Mutating a minibinder against an archaeal winged helix-turn-helix protein

The target is the ArnR1-like winged helix-turn-helix domain-containing protein from a Nitrososphaerota archaeon.

Target sequence: MIRRSKLEVFMDIMKVVAEEREMRRTRIMYKANLAWKVLNEALDSMEKRGMLQSEETPSGVFVKLTPTGKEILDRFCEVESVFVERTDAAIQLMYPTTKMNALR

Starting binder: GVSRSEVFDFLDELDKEEDKKEIAELAEDFIFENLLKIPREKSADAIAGLLNALKPEYSAEESKQELKRVIKEAFAQ

In silico complex, binder last:
């Protein structure tokens, strides 16, 4: 299995968080299949960019998408859907560095 | 929006970096930070260009030059 790029990790996290109104970090880790350190580094970075926000409660820390994060996710999914509809685009999204892109 | 001076200052900063991983992180950070400050059509161009510029057959320098072009076209117009 190829390691995910920073971009792929961000997109996976946003897609997972978007499934529910808010989500605990441990649940995000599980659903996105990320190591705890990788997840927390990514969440901290995304929060600095205003894509996510964390809320501390007595029952734990919950993460939700901000309006900014939802819009970014929407824009990426739009682009991603165009690429997924073609074989070379699907390969590009999984392995964004295939030679098939160079033949345009 | 993003000012033209901010864009060109970033492009100068990006040009100084030689490691492909660091180049990618700088460009991703800039694009994510500023994505919603430009028209939706331009943001889609920036996203598509980012994905293409980081393909493995590109050297660090090729990725850098393509990222500079993508960012300039999407944000400095």
């Amino acid at each position: 299995m190829i390691r995910r790029s920073k971009l792929e990790v961000f997109m996976d996290i946003m897609k997972v968080v978007a499934e529910e109104r808010e989500m605990r970090r441990t649940r995000i880790m599980y659903k996105a299949n990320l190591a705890w350190k990788v997840l927390n580094e990514a969440l901290d970075s995304m929060e600095k960019r205003g894509m996510l926000q964390s809320e501390e409660t007595p029952s734990g820390v919950f993460v939700k998408l901000t309006p900014t994060g939802k819009e970014i996710l929407d824009r990426f999914c739009e682009v991603e859907s165009v690429f997924v509809e073609r074989t070379d685009a699907a390969i590009q999204l999984m392995y964004p560095t295939t030679k098939m892109n160079a033949l345009r | 929006g993003v000012s033209r001076s901010e864009v060109f200052d970033f492009l100068d900063e990006l040009d100084k970096e030689e490691d492909k991983k660091e180049i990618a992180e700088l460009a991703e950070d800039f694009i994510f930070e500023n994505l919603l400050k430009i028209p939706r059509e331009k943001s889609a161009d920036a996203i598509a260009g980012l994905l293409n510029a980081l393909k493995p057959e590109y050297s660090a320098e090729e990725s850098k030059q393509e990222l500079k072009r993508v960012i300039k076209e999407a944000f400095a117009q």

All structures and binding effects here are computational predictions, not experimental measurements.

The first candidate introduces Glu33Asp and Ala48Glu into the starting binder, and predicted binding improves. On the binder's second helix, Glu33 only grazes target Arg49, whereas the shorter Asp forms a salt bridge with it. On the third helix, Ala48 gives way to a Glu that pairs with target Arg86. Either new charge pair could explain the gain. This candidate becomes the template, the best design so far, on which further mutations are made.

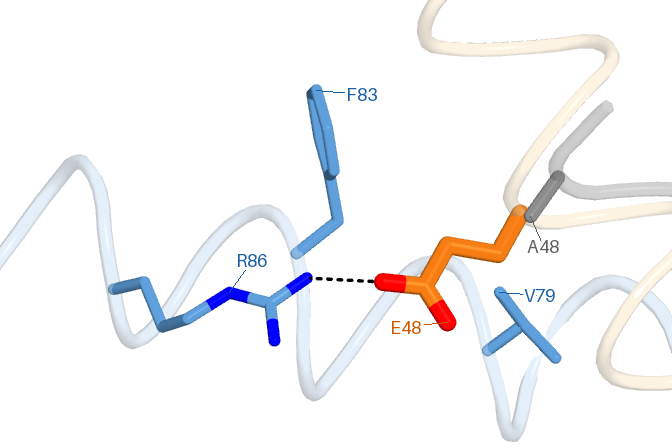
Ala48Glu beside target Val79, Phe83 and Arg86, with the old side chain gray, the new one orange and target residues blue. These views use one predicted model apiece and draw its polar contacts as dashes; a bond that most other predictions lack is treated as absent in the text.

With Asn52Tyr and Lys68Tyr, the predicted hold on the target is neither firmer nor looser than the template's. Asn52, on the third helix, brushes target Phe83, while Tyr rests against both Phe83 and Met94. Binder position 68 makes no lasting contact in either form. The added packing brings no evident benefit, and the template stays.

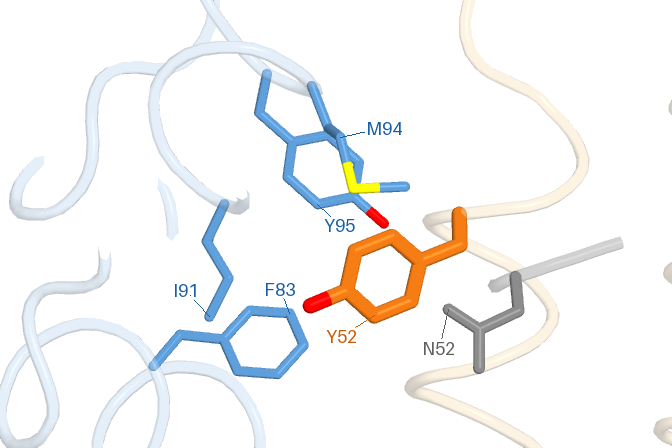
Asn52Tyr with target Phe83, Ile91, Met94 and Tyr95.

With Ile47Lys and Glu48Asp in place, the binder is predicted to fall far short of the template. Ile47, on the third helix, lies against target Arg75, Phe76 and Val79. Lys keeps only Phe76, Asp48 loses the bridge to Arg86, and the binder shifts on the target. A charge in a hydrophobic site and a shortened acid are both plausible causes.

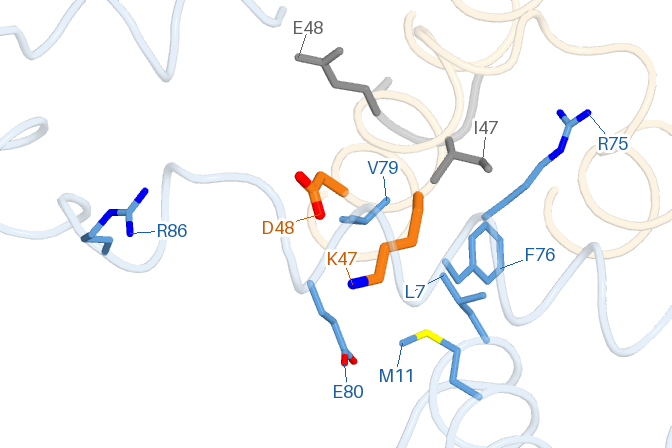
Ile47Lys and Glu48Asp with target residues including Arg75, Phe76, Val79 and Arg86.

The Leu35Asp and Leu54Glu candidate is predicted to bind far worse, and it cannot be placed reliably on the target. In the template, second-helix Leu35 nestles against target Ile72, Arg75 and Phe76, while Leu54 has no stable contact. Burying an acid at 35 is the likelier problem, though neither mutation is tested alone.

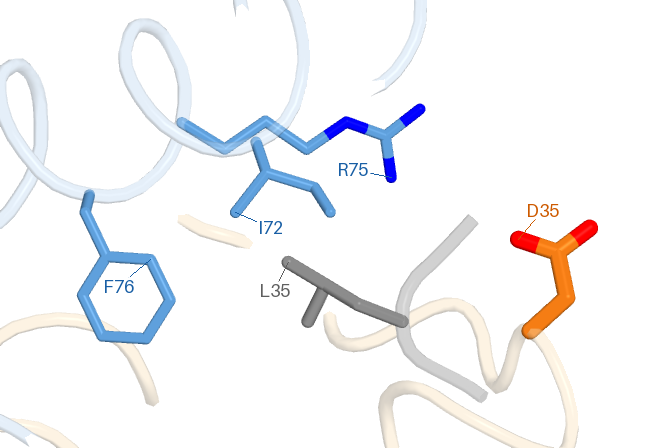
Leu35Asp, overlaid on the earlier design's pose, with target Ile72, Arg75 and Phe76.

Modelled with the target, the candidate carrying Phe32Met, Arg40Tyr and Ile47Leu seems no different as a binder. Phe32, on the second helix, touches target Leu7, Phe10, Met51, Ile72 and Phe76, of which Met keeps Leu7 and Phe10. On the third helix, Tyr40 replaces Arg's salt bridges to target Glu71, Asp74 and Glu78 with a hydrogen bond to Glu78, but also removes a positive charge beside target Arg75. Leu47 preserves Ile's contacts. Losses and gains may cancel, and the template is unchanged.

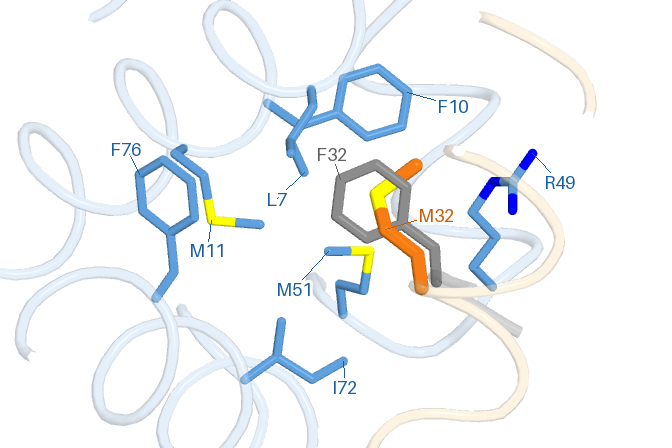
Phe32Met with target residues including Leu7, Phe10, Met51, Ile72 and Phe76.

For Asp33Ala with Asn52Gln, the predicted result is a loss in binding. Ala33 cannot pair with target Arg49, while Gln52 skims target Phe83 just as Asn does. The missing salt bridge is the simplest explanation.

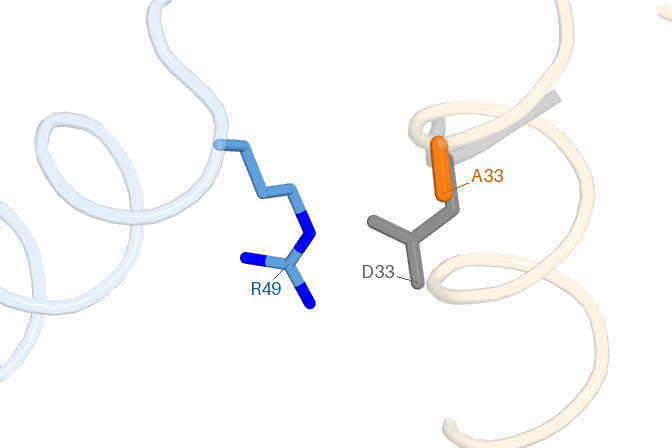
Asp33Ala with target Arg49.

Judged against the template, the Glu28Lys, Phe32Lys and Leu35Ala candidate has a far looser predicted hold, with no dependable binding position. All three original residues lie on the second helix and cover the hydrophobic target surface running from Leu7 to Phe76. Removing nonpolar bulk and adding positive charge near target Lys6 and Arg49 probably both hurt.

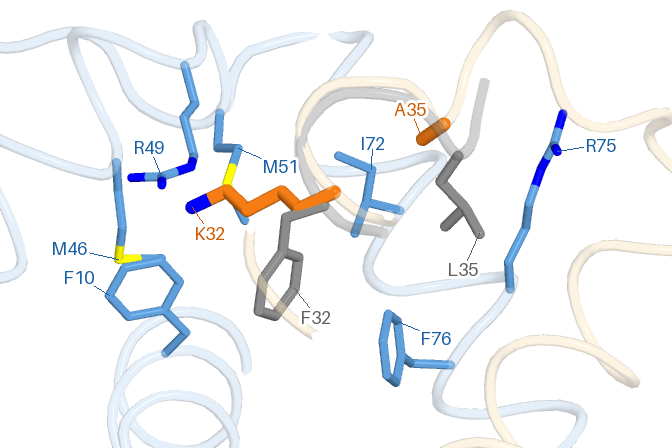
Phe32Lys and Leu35Ala, overlaid on the earlier design's pose, with target residues including Phe10, Arg49, Ile72 and Phe76.

With Lys21Arg and Glu62Lys, the binder is predicted to outbind the template. Arg21, on the second helix, remains near the like charge of target Arg3 but now packs against it, as the flat ends of arginines can. Binder position 62 stays clear of the target. Elsewhere, binder Glu28 gains contact with target Lys6, and Leu54 with target Leu7. A closer fit in this region may explain the gain, and both mutations enter the template.

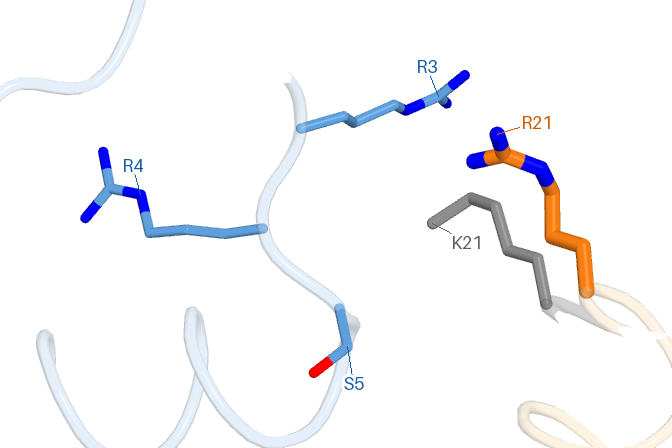
Lys21Arg with target Arg3, Arg4 and Ser5.

The Glu28Gln, Ile38Gln and Leu51Lys candidate is expected to bind much worse. Gln28 keeps a hydrogen bond to the backbone of target Leu7, but loses its packing there and offers no negative charge to target Lys6. Loop residue 38 retains its backbone hydrogen bond with target Arg75. Lys51, on the third helix, presses a charged side chain against Leu7 and displaces no obvious polar partner, while binder Leu54 loses its contact there. Poorer chemistry around Lys6 and Leu7 may be responsible.

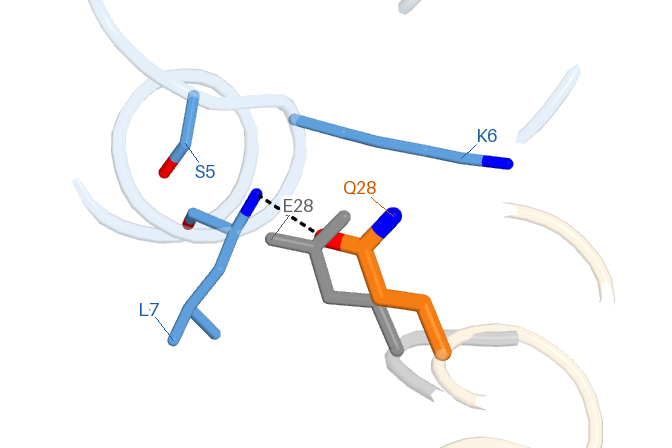
Glu28Gln with target Ser5, Lys6 and Leu7.

In the modelled complex, the Arg21Glu, Glu48Gln and Pro56Ala candidate seems a weaker binder. Glu21 gains a salt bridge to target Arg3, while Gln48 gives up the one to target Arg86 and leans on Val79. Loop position 56 stays off the target. The Arg86 pair may be worth more than the new one, although losing Arg21 or the rigid proline could also matter.

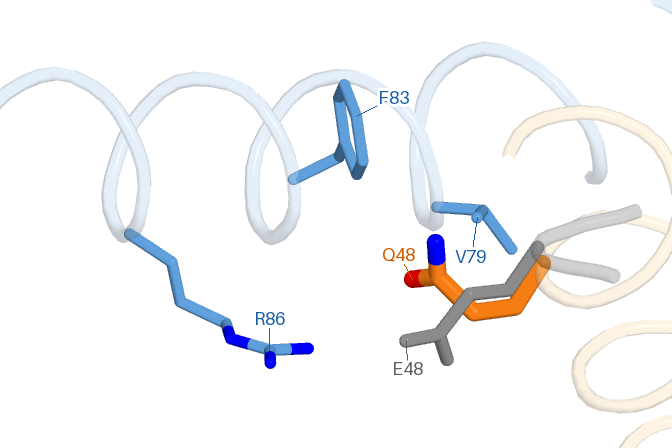
Glu48Gln with target Val79, Phe83 and Arg86.

Combining Ile38Leu, Ala46Val and Gln65Glu gives a predicted gain in binding. Leu38 keeps the same backbone bond to target Arg75, and neither Val46 on the third helix nor Glu65 on the fourth steadily touches the target. Binder Leu35 even loses its contacts with target Ile72 and Arg75, so the contacts do not explain the improvement. All three mutations are carried into the template.

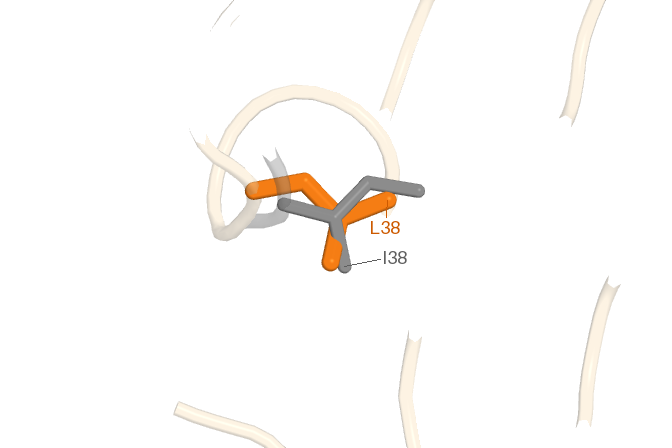
Ile38Leu, with no target residue near enough to be drawn.

With Glu28Asp and Leu54Phe, the predicted hold is looser than the template's. The shorter Asp28 retains its contacts with target Leu7 but no longer packs against Lys6. Phe54 loses the Leu7 contact that Leu makes, and binder Leu50 comes away from target Leu7 and Phe76. Side-chain length and shape seem to matter even when the chemical class is preserved.

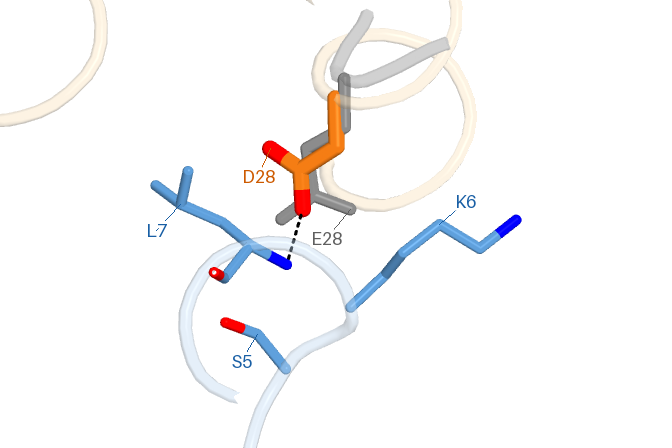
Glu28Asp with target Ser5, Lys6 and Leu7.

With Glu6Lys, Asp15Glu and Leu54Gln in place, the binder is predicted to match the template, which is kept. The first two mutations sit on the binder's first helix, without lasting target contact. Gln54 still touches target Leu7 and adds a hydrogen bond to Ser5, suggesting that this position tolerates a neutral polar residue.

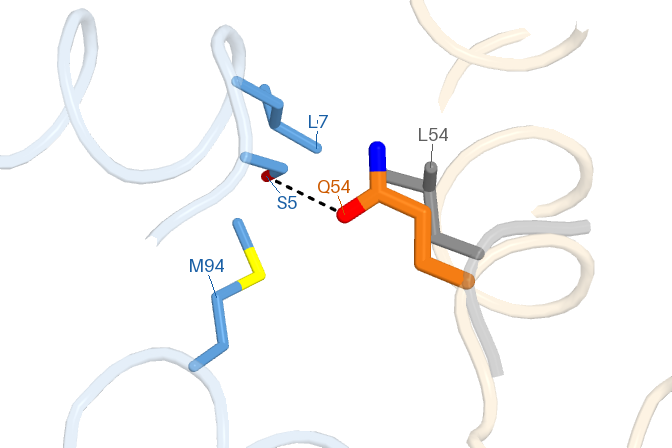
Leu54Gln with target Ser5, Leu7 and Met94.

The Asp33Lys and Ile47Tyr candidate is computed to bind far worse. Lys33 abolishes the bridge to target Arg49. Tyr47 leaves target Arg75, reaches Leu7 and hydrogen bonds to Glu80, but binder Glu28 loses its grip on Leu7 and Asp29 its bridge to target Lys6. The large ring may be prying the second helix away, compounding the charge reversal.

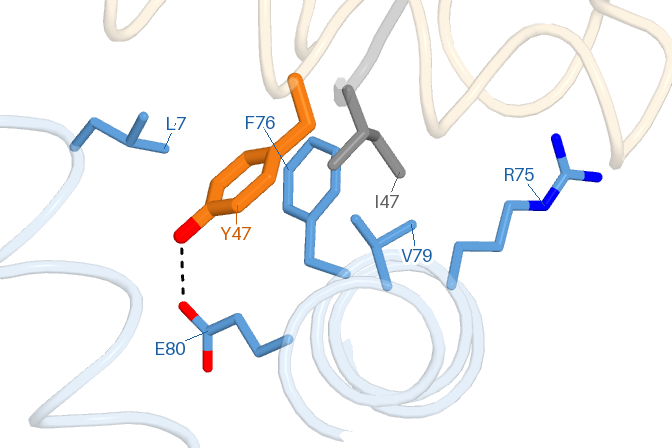
Ile47Tyr with target Leu7, Arg75, Phe76, Val79 and Glu80.

Modelled in complex, the Arg40Asn and Ile47Gln candidate seems a much weaker binder. Asn40 hydrogen bonds to target Arg75 but forfeits the bridges to Glu71, Asp74 and Glu78. Gln47 sets a polar amide against target Phe76 and Val79. The earlier candidate with Tyr40 and Leu47 lost those bridges without an overall cost, which casts suspicion on Gln47, though Asn40 also lacks Tyr's packing.

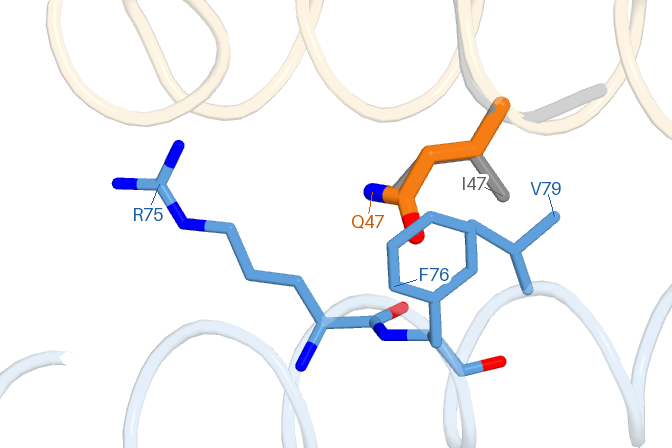
Ile47Gln with target Arg75, Phe76 and Val79.

For Phe32Trp, Ala44Tyr and Glu57Trp, the computed result is a loss relative to the template. Trp32 adds target Met14 and Arg49 to its contacts but drops Met11. Tyr44, on the third helix, spreads over target Arg75, Glu78 and Val79, while loop residue 57 stays clear. Binder Arg40 loses its bridge to Glu78, and Glu28 its contact with Lys6, so the extra bulk may crowd out existing interactions.

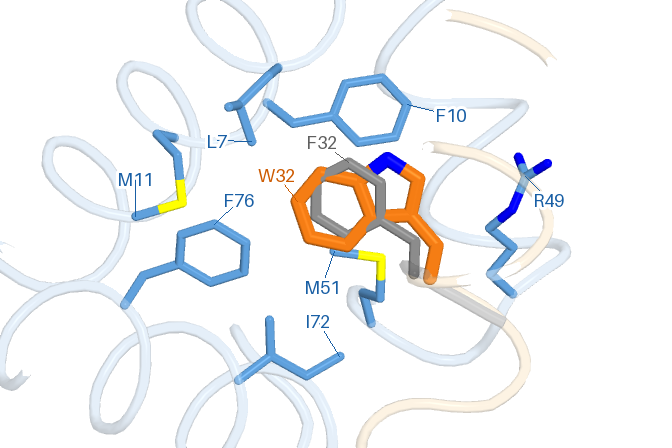
Phe32Trp with target residues including Leu7, Phe10, Met11, Arg49 and Phe76.

The best design overall is the last template, carrying Lys21Arg, Glu33Asp, Ile38Leu, Ala46Val, Ala48Glu, Glu62Lys and Gln65Glu. It is predicted to bind far better than the starting binder, through a confidently modelled interface.

Final binder: GVSRSEVFDFLDELDKEEDKREIAELAEDFIFDNLLKLPREKSADVIEGLLNALKPEYSAEKSKEELKRVIKEAFAQ

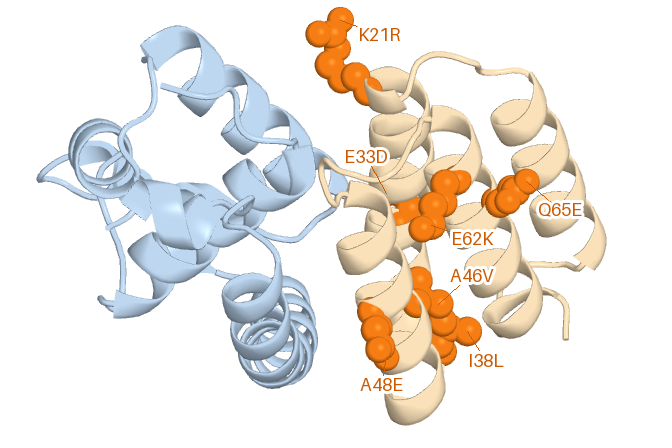
The final complex, with the target pale blue, the binder pale orange and side chains that differ from the start as orange spheres.

The predictions favor a binder whose second and third helices cover target Leu7, Phe10, Ile72, Phe76 and Val79 with well-fitted hydrophobic side chains. These are Phe32 and Ile47, with Met and Leu tolerated respectively, supported by leucines at 35, 36 and 50. Binder residues 51, 52 and 55 extend the interface over target Phe83.

Around this core, the predictions favor acids of suitable length facing the target's positive residues: Glu28 and Asp29 near Lys6, Asp29 and Asp33 at Arg49, and Glu48 at Arg86. Binder Arg40 complements target Glu71, Asp74 and Glu78, though it appears replaceable, and Arg21 rests against target Arg3.

Because the mutations come in groups, each preference is an inference. The changes to avoid appear to be charged or polar residues in the hydrophobic core, oversized rings at 32 and 47, and removal of the acids that meet Lys6, Arg49 and Arg86. Adding contacts does not by itself improve predicted binding.